The target is a DUF4279 domain-containing protein from Bacillales.

Target sequence: MYKKTSIEVYIDFIKHEPDWDFPLSTVTDKLGIFPTDTEKNGEWANPRRQYSFTSWKYSTGVIETCDFEMVIEKIVDTFKDKVDIINELKRELGIEAAIRAVTHVVDGMSPAYVLPVEVMKFAVSIDAFIDIDEYVYGFVEEDINDE

Starting minibinder sequence: MRFRRHRYVIRQDEDGNIVIPEPYDDYEDNRMLKVLALMLGISVDELLDRYDVEFDEERGLMILRPRRR

The two are predicted to dock like this:
């Protein structure tokens, strides 16, 4: 259980659709960066479901902070010199790029979600969308006197 | 047509059910199960051994019910 609000940001190179797979090692080799996590199409995610996508991820890990700007800038700093390589990989492998954030909100302490201009320029340079998912913890459900 | 959701309030009721808005797609489902497993300090495999996963389509919810022995 998280004790304080925390933020994780990762870049994600992903391919969907039936039988959409790509060689994860090609991404690693061309970038010169190891992924922090991967999913591979057709492997079992759990006893109930196989992955319907392949994904190469590089994450900051979960950082105990409300400073969203600082965390997303870590991802940009890691990949800013790789724009041409990323775009080559996108063309060669048919993969999509995304910058994804997962925030863990404790005691109502939501981060301010500010996207610095340089972050937005980087995302555009690799045609990546930015996706923020917020998980709220410590919520106490009251009896609902509806509506 | 489903609307994408980006705020997931995690509730736990007195029966131990975990209730959360349903994931948008398989990618979000995978991430959500990892988040829930980490919240409980267990693996995803252990989560699915301990809980039955149900979907309430009318309310747009995913419900994890503790398994009985």
């Amino acid at each position: 259980m998280y004790k304080k609000t925390s933020i994780e940001v990762y870049i994600d190179f992903i391919k969907h659709e039936p039988d959409w797979d790509f060689p994860l090692s090609t991404v690693t080799d061309k970038l010169g960066i190891f992924p922090t996590d991967t999913e591979k199409n057709g492997e079992w995610a759990n006893p109930r479901r196989q992955y319907s996508f392949t994904s190469w991820k590089y994450s900051t890990g979960v950082i105990e902070t409300c400073d969203f700007e600082m965390v997303i800038e870590k991802i940009v700093d890691t990949f800013k010199d790789k724009v041409d390589i990323i775009n080559e990989l996108k063309r060669e492998l048919g993969i999509e790029a995304a910058i994804r954030a997962v925030t863990h909100v404790v005691d109502g302490m939501s981060p301010a979600y500010v996207l610095p201009v340089e972050v937005m320029k980087f995302a555009v340079s690799i045609d990546a969308f930015i996706d923020i998912d917020e998980y709220v913890y410590g919520f106490v459900e009251e009896d609902i006197n509806d509506e | 047509m489903r609307f994408r959701r980006h705020r997931y309030v995690i509730r736990q009721d007195e029966d131990g059910n975990i209730v959360i808005p349903e994931p948008y797609d398989d990618y979000e489902d995978n991430r959500m199960l990892k988040v829930l497993a980490l919240m409980l300090g267990i693996s995803v495999d252990e989560l699915l051994d301990r809980y039955d996963v149900e979907f309430d389509e009318e309310r747009g919810l995913m419900i994890l019910r503790p398994r009985r022995r």

All structures and binding effects here are computed predictions, and none has been measured.

## Mutant 1

Q: Lys34, in the binder's first helix, forms salt bridges with target Asp37 and Glu39, close to target Lys57. We need a binder at least as good as the parent sequence. Does Lys34→Tyr clear that bar?

A: No, it is predicted to fall short. No reliable bound structure emerges, but a neutral ring probably cannot replace the positive charge facing two acids.

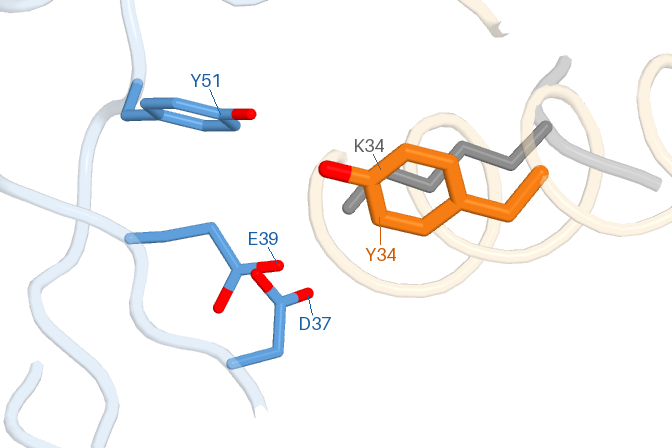
Lys34→Tyr near target Asp37, Glu39 and Tyr51, with the old side chain gray, the new one orange and target residues blue. In every panel, a dashed line is a polar contact in that particular model; the text follows the consensus of the predictions, so the two can differ.

## Mutant 2

Q: Binder Arg7, on the first strand, pairs with target Glu134 and touches Val136. Binder Tyr27, in the first helix, hydrogen-bonds to target Tyr10, Asp12 and Arg100 and lies against Ile14, Phe53 and Lys57. Does binding survive Arg7→Asn/Tyr27→Phe intact?

A: No, predicted binding weakens sharply, and the binder's placement is uncertain. Losing the arginine's charge, the tyrosine's hydroxyl or both could be responsible.

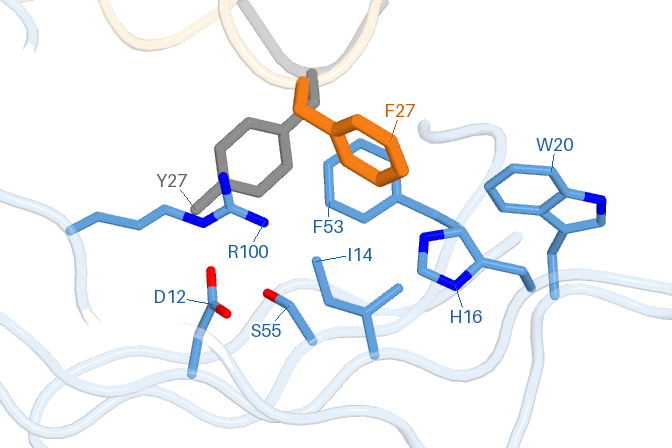
Tyr27→Phe among target Asp12, Ile14, Phe53 and Arg100.

## Mutant 3

Q: Suppose Tyr27→Arg/Asp29→Pro replaced that same tyrosine and a binder aspartate paired with target Arg48 and Arg49. Would this be a poorer binder?

A: Yes, a poorer one in the prediction, with no dependable pose to inspect. Arginine may be repelled by target Arg100, and proline may disturb the binder's helix.

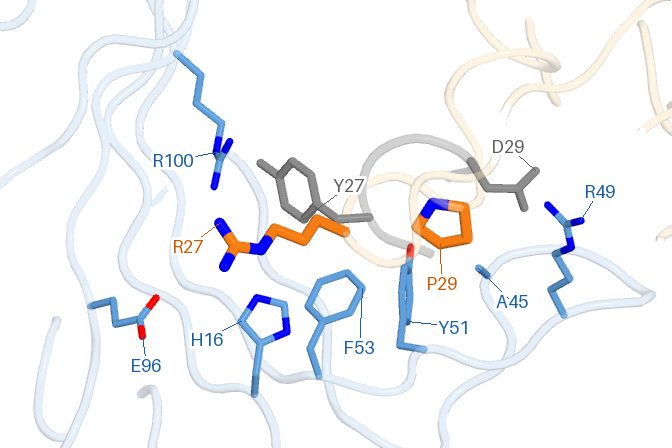
Tyr27→Arg/Asp29→Pro with target Arg49, Tyr51, Phe53 and Arg100.

## Mutant 4

Q: Would Asp29→Tyr, replacing the acid that pairs with target Arg48 and Arg49, tighten or loosen the grip?

A: It is predicted to tighten it, and the change joins the parent sequence. The ring rests against target Arg49, which also gains a hydrogen bond from binder Asn30. Aromatic rings sit well against arginine, and that may be worth more here than the salt bridges.

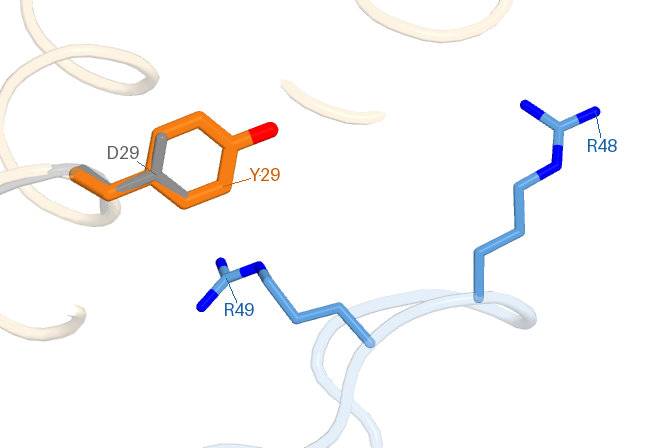
Asp29→Tyr beside target Arg48 and Arg49.

## Mutant 5

Q: Arg11, on the binder's first strand, now touches target Ile144. Is Arg11→Pro at least as good as the parent sequence?

A: No, it is predicted to fall far short, and no convincing complex forms. Proline lacks a backbone NH and restricts the chain, so it probably distorts the strand that pairs with the target.

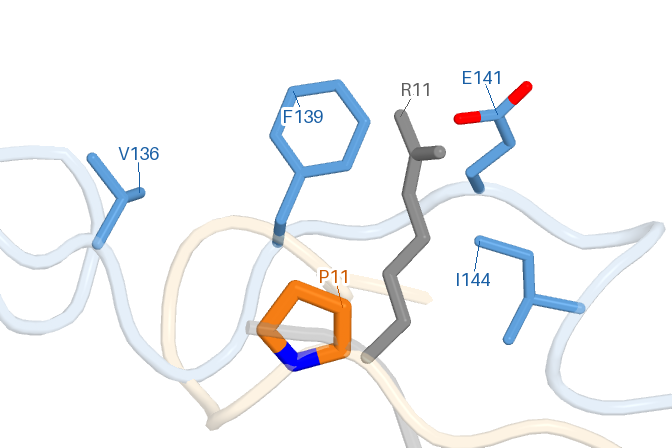
Arg11→Pro, overlaid on the parent's pose, near target Val136, Phe139, Glu141 and Ile144.

## Mutant 6

Q: Binder Asp13, further along that strand, has no lasting contact with the target. Does binding survive Asp13→Lys intact?

A: Yes, predicted binding is about the same, and the parent sequence stays. Lysine finds no steady partner either, which may be why reversing the charge matters so little.

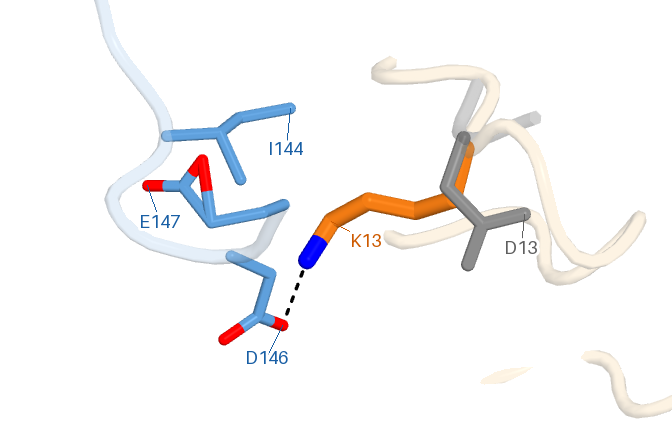
Asp13→Lys with target Ile144, Asp146 and Glu147.

## Mutant 7

Q: Suppose the same unengaged aspartate became neutral, through Asp13→Asn. Would the binder be poorer?

A: No, it is expected to be about as good, and the change is not kept. Asparagine touches target Glu141 while binder Arg11 leaves target Ile144, apparently an even exchange.

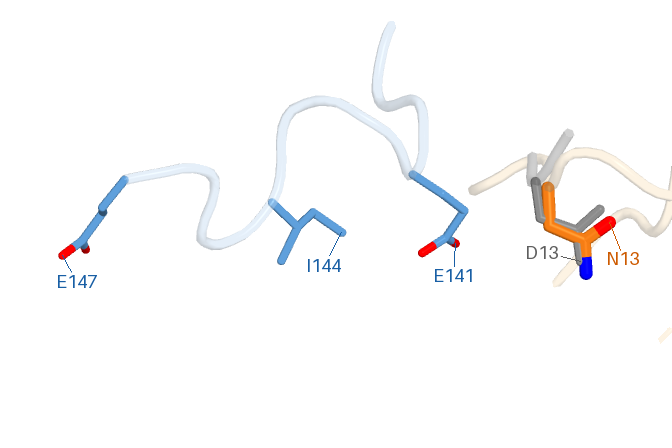
Asp13→Asn with target Glu141, Ile144 and Glu147.

## Mutant 8

Q: Binder Tyr27 hydrogen-bonds to target Asp12 and Arg100, and binder Arg31, a helical turn away, pairs with target Asp133. Would Tyr27→Glu/Arg31→Val tighten or loosen the grip?

A: Loosen it, by prediction. Glutamate keeps only the contact with target Phe53, and valine just grazes target Tyr10, Val102 and Tyr135. Both positions give up polar bonds, so either could explain the decline.

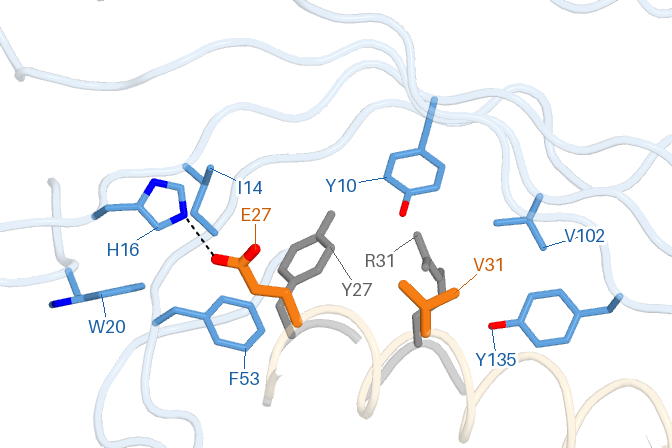
Tyr27→Glu/Arg31→Val among target Tyr10, Phe53, Val102 and Tyr135.

## Mutant 9

Q: Leu38, late in the binder's first helix, touches target Tyr2. Does Leu38→Trp meet the bar set by the parent sequence?

A: Yes, it is predicted to surpass it, and the change is carried forward. Tryptophan lies against target Lys3, Ser6, Val62, His104 and Tyr137, with a backbone hydrogen bond to Lys3. Its broad ring seems to cover a patch that leucine leaves unused.

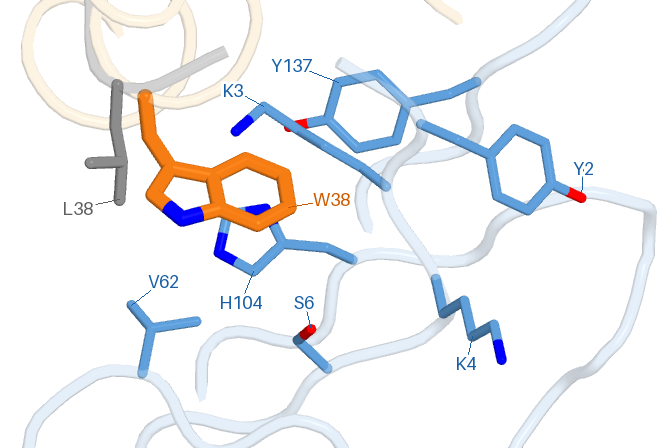
Leu38→Trp among target Tyr2, Lys3, Ser6, Val62, His104 and Tyr137.

## Mutant 10

Q: Binder Arg7 still meets target Glu134 and Val136, and binder Tyr27 bonds to target Tyr10, Asp12 and Arg100. Does binding survive Arg7→Lys/Tyr27→Leu intact?

A: No, modelled binding weakens. Lysine preserves the arginine's contacts, whereas leucine touches target Ile14 and Phe53 without hydrogen bonds. That points toward position 27, though neither change is tested alone.

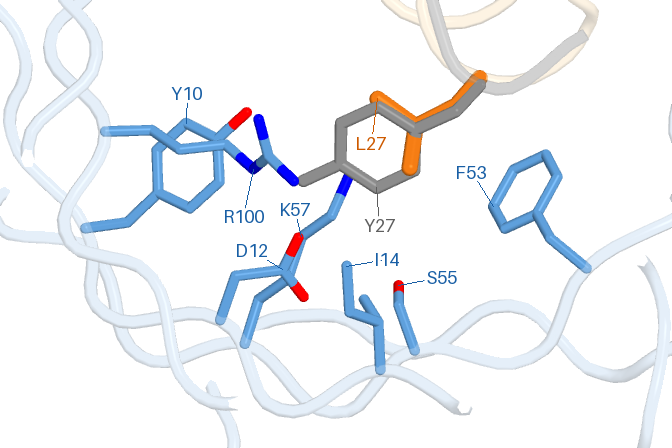
Tyr27→Leu among target Tyr10, Asp12, Ile14, Phe53 and Arg100.

## Mutant 11

Q: Suppose Trp38→His replaced the binder ring covering the patch around target Val62 and His104. Would the binder be poorer?

A: Yes, it is computed to be poorer. Histidine touches only target Tyr2, as leucine did. Its smaller, more polar ring probably suits the patch less well.

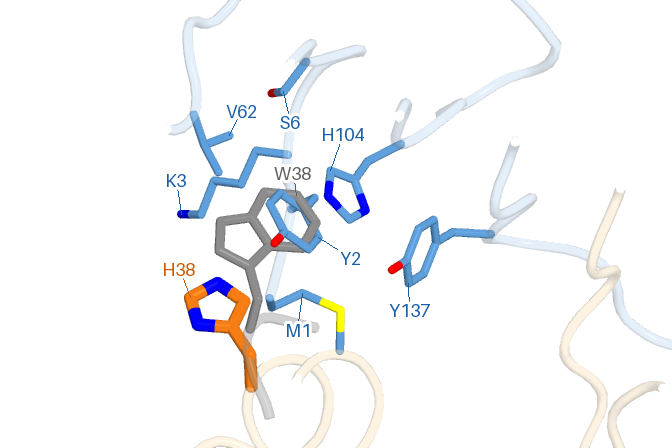
Trp38→His near target Tyr2, Lys3, Val62 and His104.

## Mutant 12

Q: Binder Tyr24 sits in a loop with no regular target partner, while binder Trp38 covers that same patch. Would Tyr24→Asp/Trp38→Phe tighten or loosen the grip?

A: The predicted grip tightens, and both changes enter the parent sequence. Phenylalanine holds target Lys3, Val62 and His104, and the aspartate stays unengaged. Elsewhere, binder His6 gains hydrogen bonds to target Asp131 and the Ile132 backbone. A compact, nonpolar ring may seat well, but the credit cannot be assigned to either change.

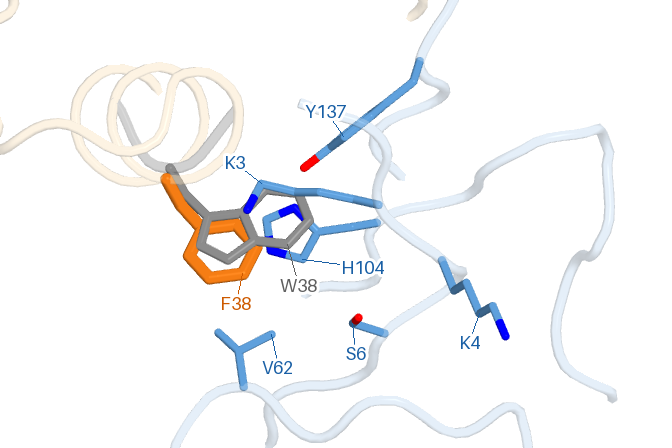
Trp38→Phe near target Lys3, Val62, His104 and Tyr137.

## Mutant 13

Q: Ile10, on the binder's first strand, rests against target Tyr135 and Tyr137, and its backbone pairs with target Val136 and Gly138. Does Ile10→Thr at least match the parent sequence?

A: No, predicted binding falls far short. Of those contacts, only the backbone bond to target Val136 remains. Threonine is branched like isoleucine, but is probably too small and polar for the two rings.

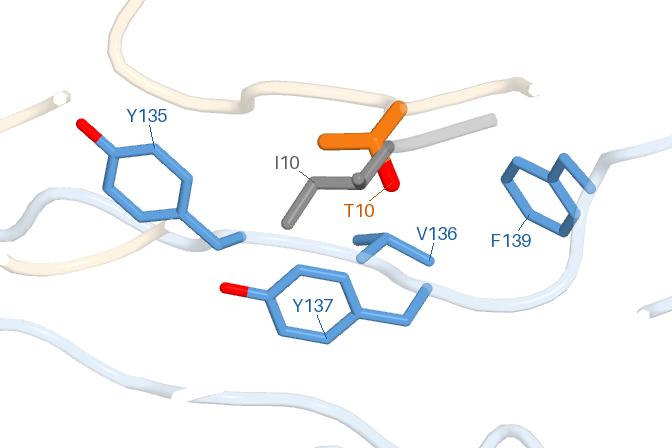
Ile10→Thr beside target Tyr135, Val136 and Tyr137.

## Mutant 14

Q: Binder Arg11 now pairs with target Glu141, and binder Gln12 touches target Phe139. Does binding survive Arg11→Asn/Gln12→Tyr intact?

A: No, it is predicted to weaken greatly. Asparagine has no stable partner, tyrosine meets target Val140, and binder Arg4 loses its salt bridge to target Asp133. The lost charge pairs may matter, but the two changes cannot be separated.

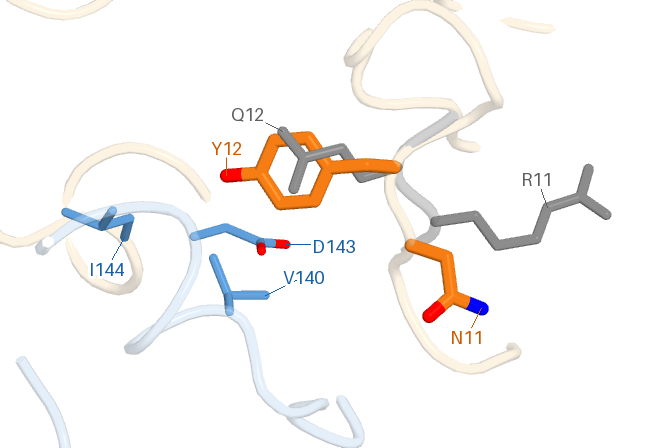
Arg11→Asn/Gln12→Tyr, with the old binder overlaid on the new pose, near target Val140, Asp143 and Ile144.

## Mutant 15

Q: Suppose Ile10→Leu put an isomer in place of the binder side chain touching target Tyr135 and Tyr137. Would the binder be poorer?

A: Yes, much poorer in the prediction. Leucine only brushes target Val136, and binder Ile20 loses contact with target Tyr135. Hydrophobicity alone seems insufficient, and where the side chain branches probably matters too.

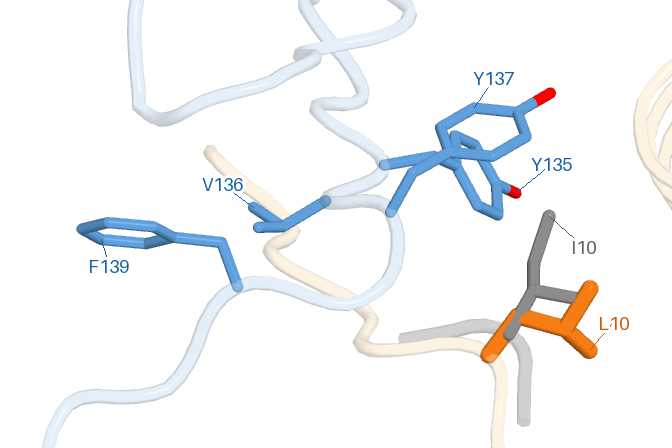
Ile10→Leu beside target Tyr135, Val136 and Tyr137.

## Mutant 16

Q: Binder Phe38 lies against target Lys3, Val62 and His104. Would Phe38→Leu, restoring the starting residue, tighten or loosen the grip?

A: It is predicted to loosen it greatly. Leucine again touches only target Tyr2. Together with the histidine result, this suggests that the patch needs a sizeable, mostly nonpolar aromatic ring.

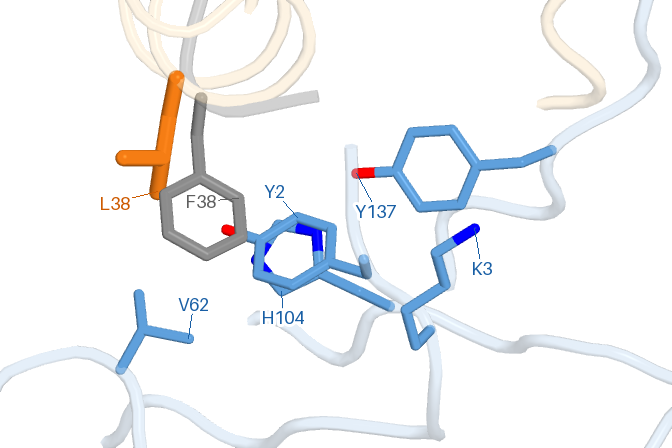
Phe38→Leu near target Tyr2, Lys3, Val62 and His104.

## Mutant 17

Q: Binder Tyr27 still combines ring packing with hydrogen bonds to target Tyr10, Asp12 and Arg100. Does Tyr27→Arg alone measure up to the parent sequence?

A: No, its computed binding falls short. Arginine reaches target Ile14 and Phe53 but lacks those hydrogen bonds and brings a like charge near target Arg100. Both effects probably count against it.

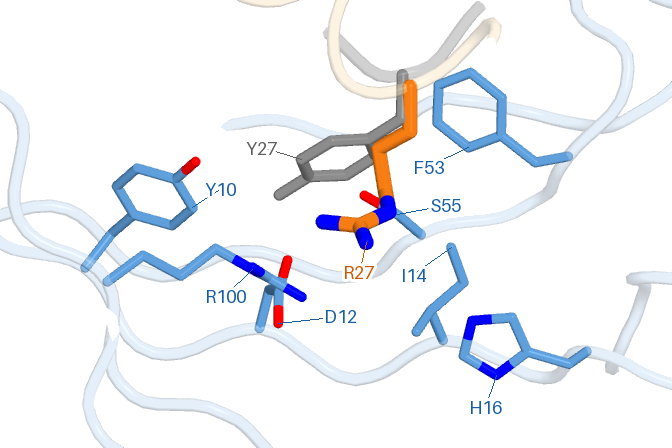
Tyr27→Arg among target Tyr10, Asp12, Ile14, Phe53 and Arg100.

## Mutant 18

Q: Binder Lys34 still bridges target Asp37 and Glu39. Does binding survive Lys34→Ile intact?

A: No, it is expected to weaken. Isoleucine makes no persistent contact with the target. As with tyrosine here, the likely cost is the missing positive charge.

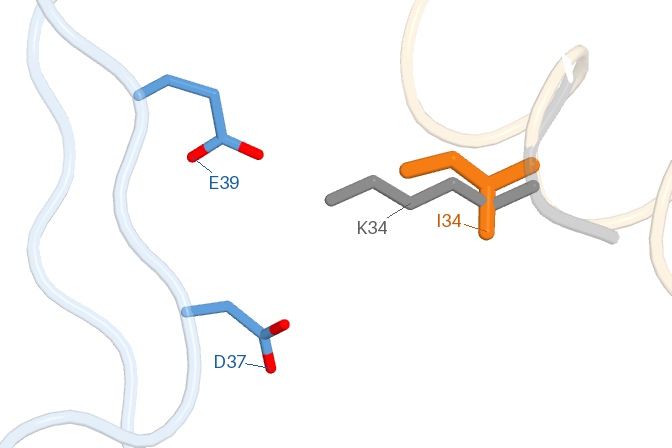
Lys34→Ile beside target Asp37 and Glu39.

## Mutant 19

Q: Suppose Ile10→Ala shortened the binder side chain resting on target Tyr135 and Tyr137. Would the binder be poorer?

A: Yes, it is predicted to be far poorer. Alanine keeps only the contact with target Tyr137, the binder shifts, and its His6 loses hydrogen bonds to target Asp131, Ile132 and Glu134. Isoleucine's bulk may help hold the whole strand in place.

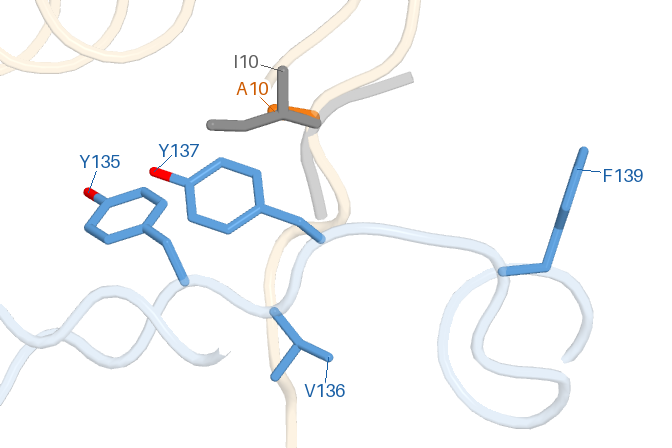
Ile10→Ala beside target Tyr135, Val136 and Tyr137.

## What the target wants

The best design carries Tyr24→Asp/Asp29→Tyr/Leu38→Phe and is predicted to bind far better than the starting sequence.

Final sequence: MRFRRHRYVIRQDEDGNIVIPEPDDDYEYNRMLKVLAFMLGISVDELLDRYDVEFDEERGLMILRPRRR

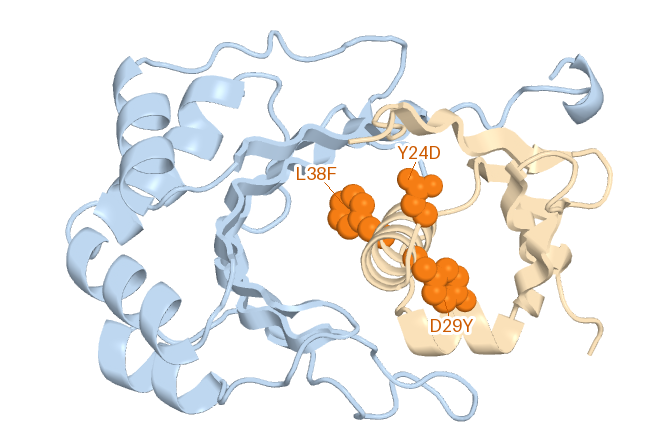
The final complex, with the target pale blue, the binder pale orange and the side chains that differ from the start as orange spheres.

The predictions favor a binder that pairs a strand with the target's backbone from Glu134 to Gly138 and lays a helix across the neighboring strands. On the binder's strand, they favor isoleucine at position 10, against target Tyr135 and Tyr137. Threonine, alanine and even leucine are very costly there, as are proline at position 11 and the combined Arg11→Asn/Gln12→Tyr. Position 13 tolerates an acidic, basic or neutral polar side chain.

Along the binder's helix, the predictions favor tyrosine at 29 against target Arg49, lysine at 34 facing target Asp37 and Glu39, and phenylalanine or tryptophan at 38 against target Lys3, Val62 and His104. They also favor keeping binder Tyr27, which supplies both a ring and a hydroxyl: every mutant replacing it fares worse, although only arginine is tested alone. Binder Arg31 retains its salt bridge to target Asp133, but its separate contribution is untested, as is that of binder Asp24. The helix changes to avoid, by prediction, are giving up Tyr27, trading the charge at 34 for a hydrophobic side chain, and using leucine or histidine at 38.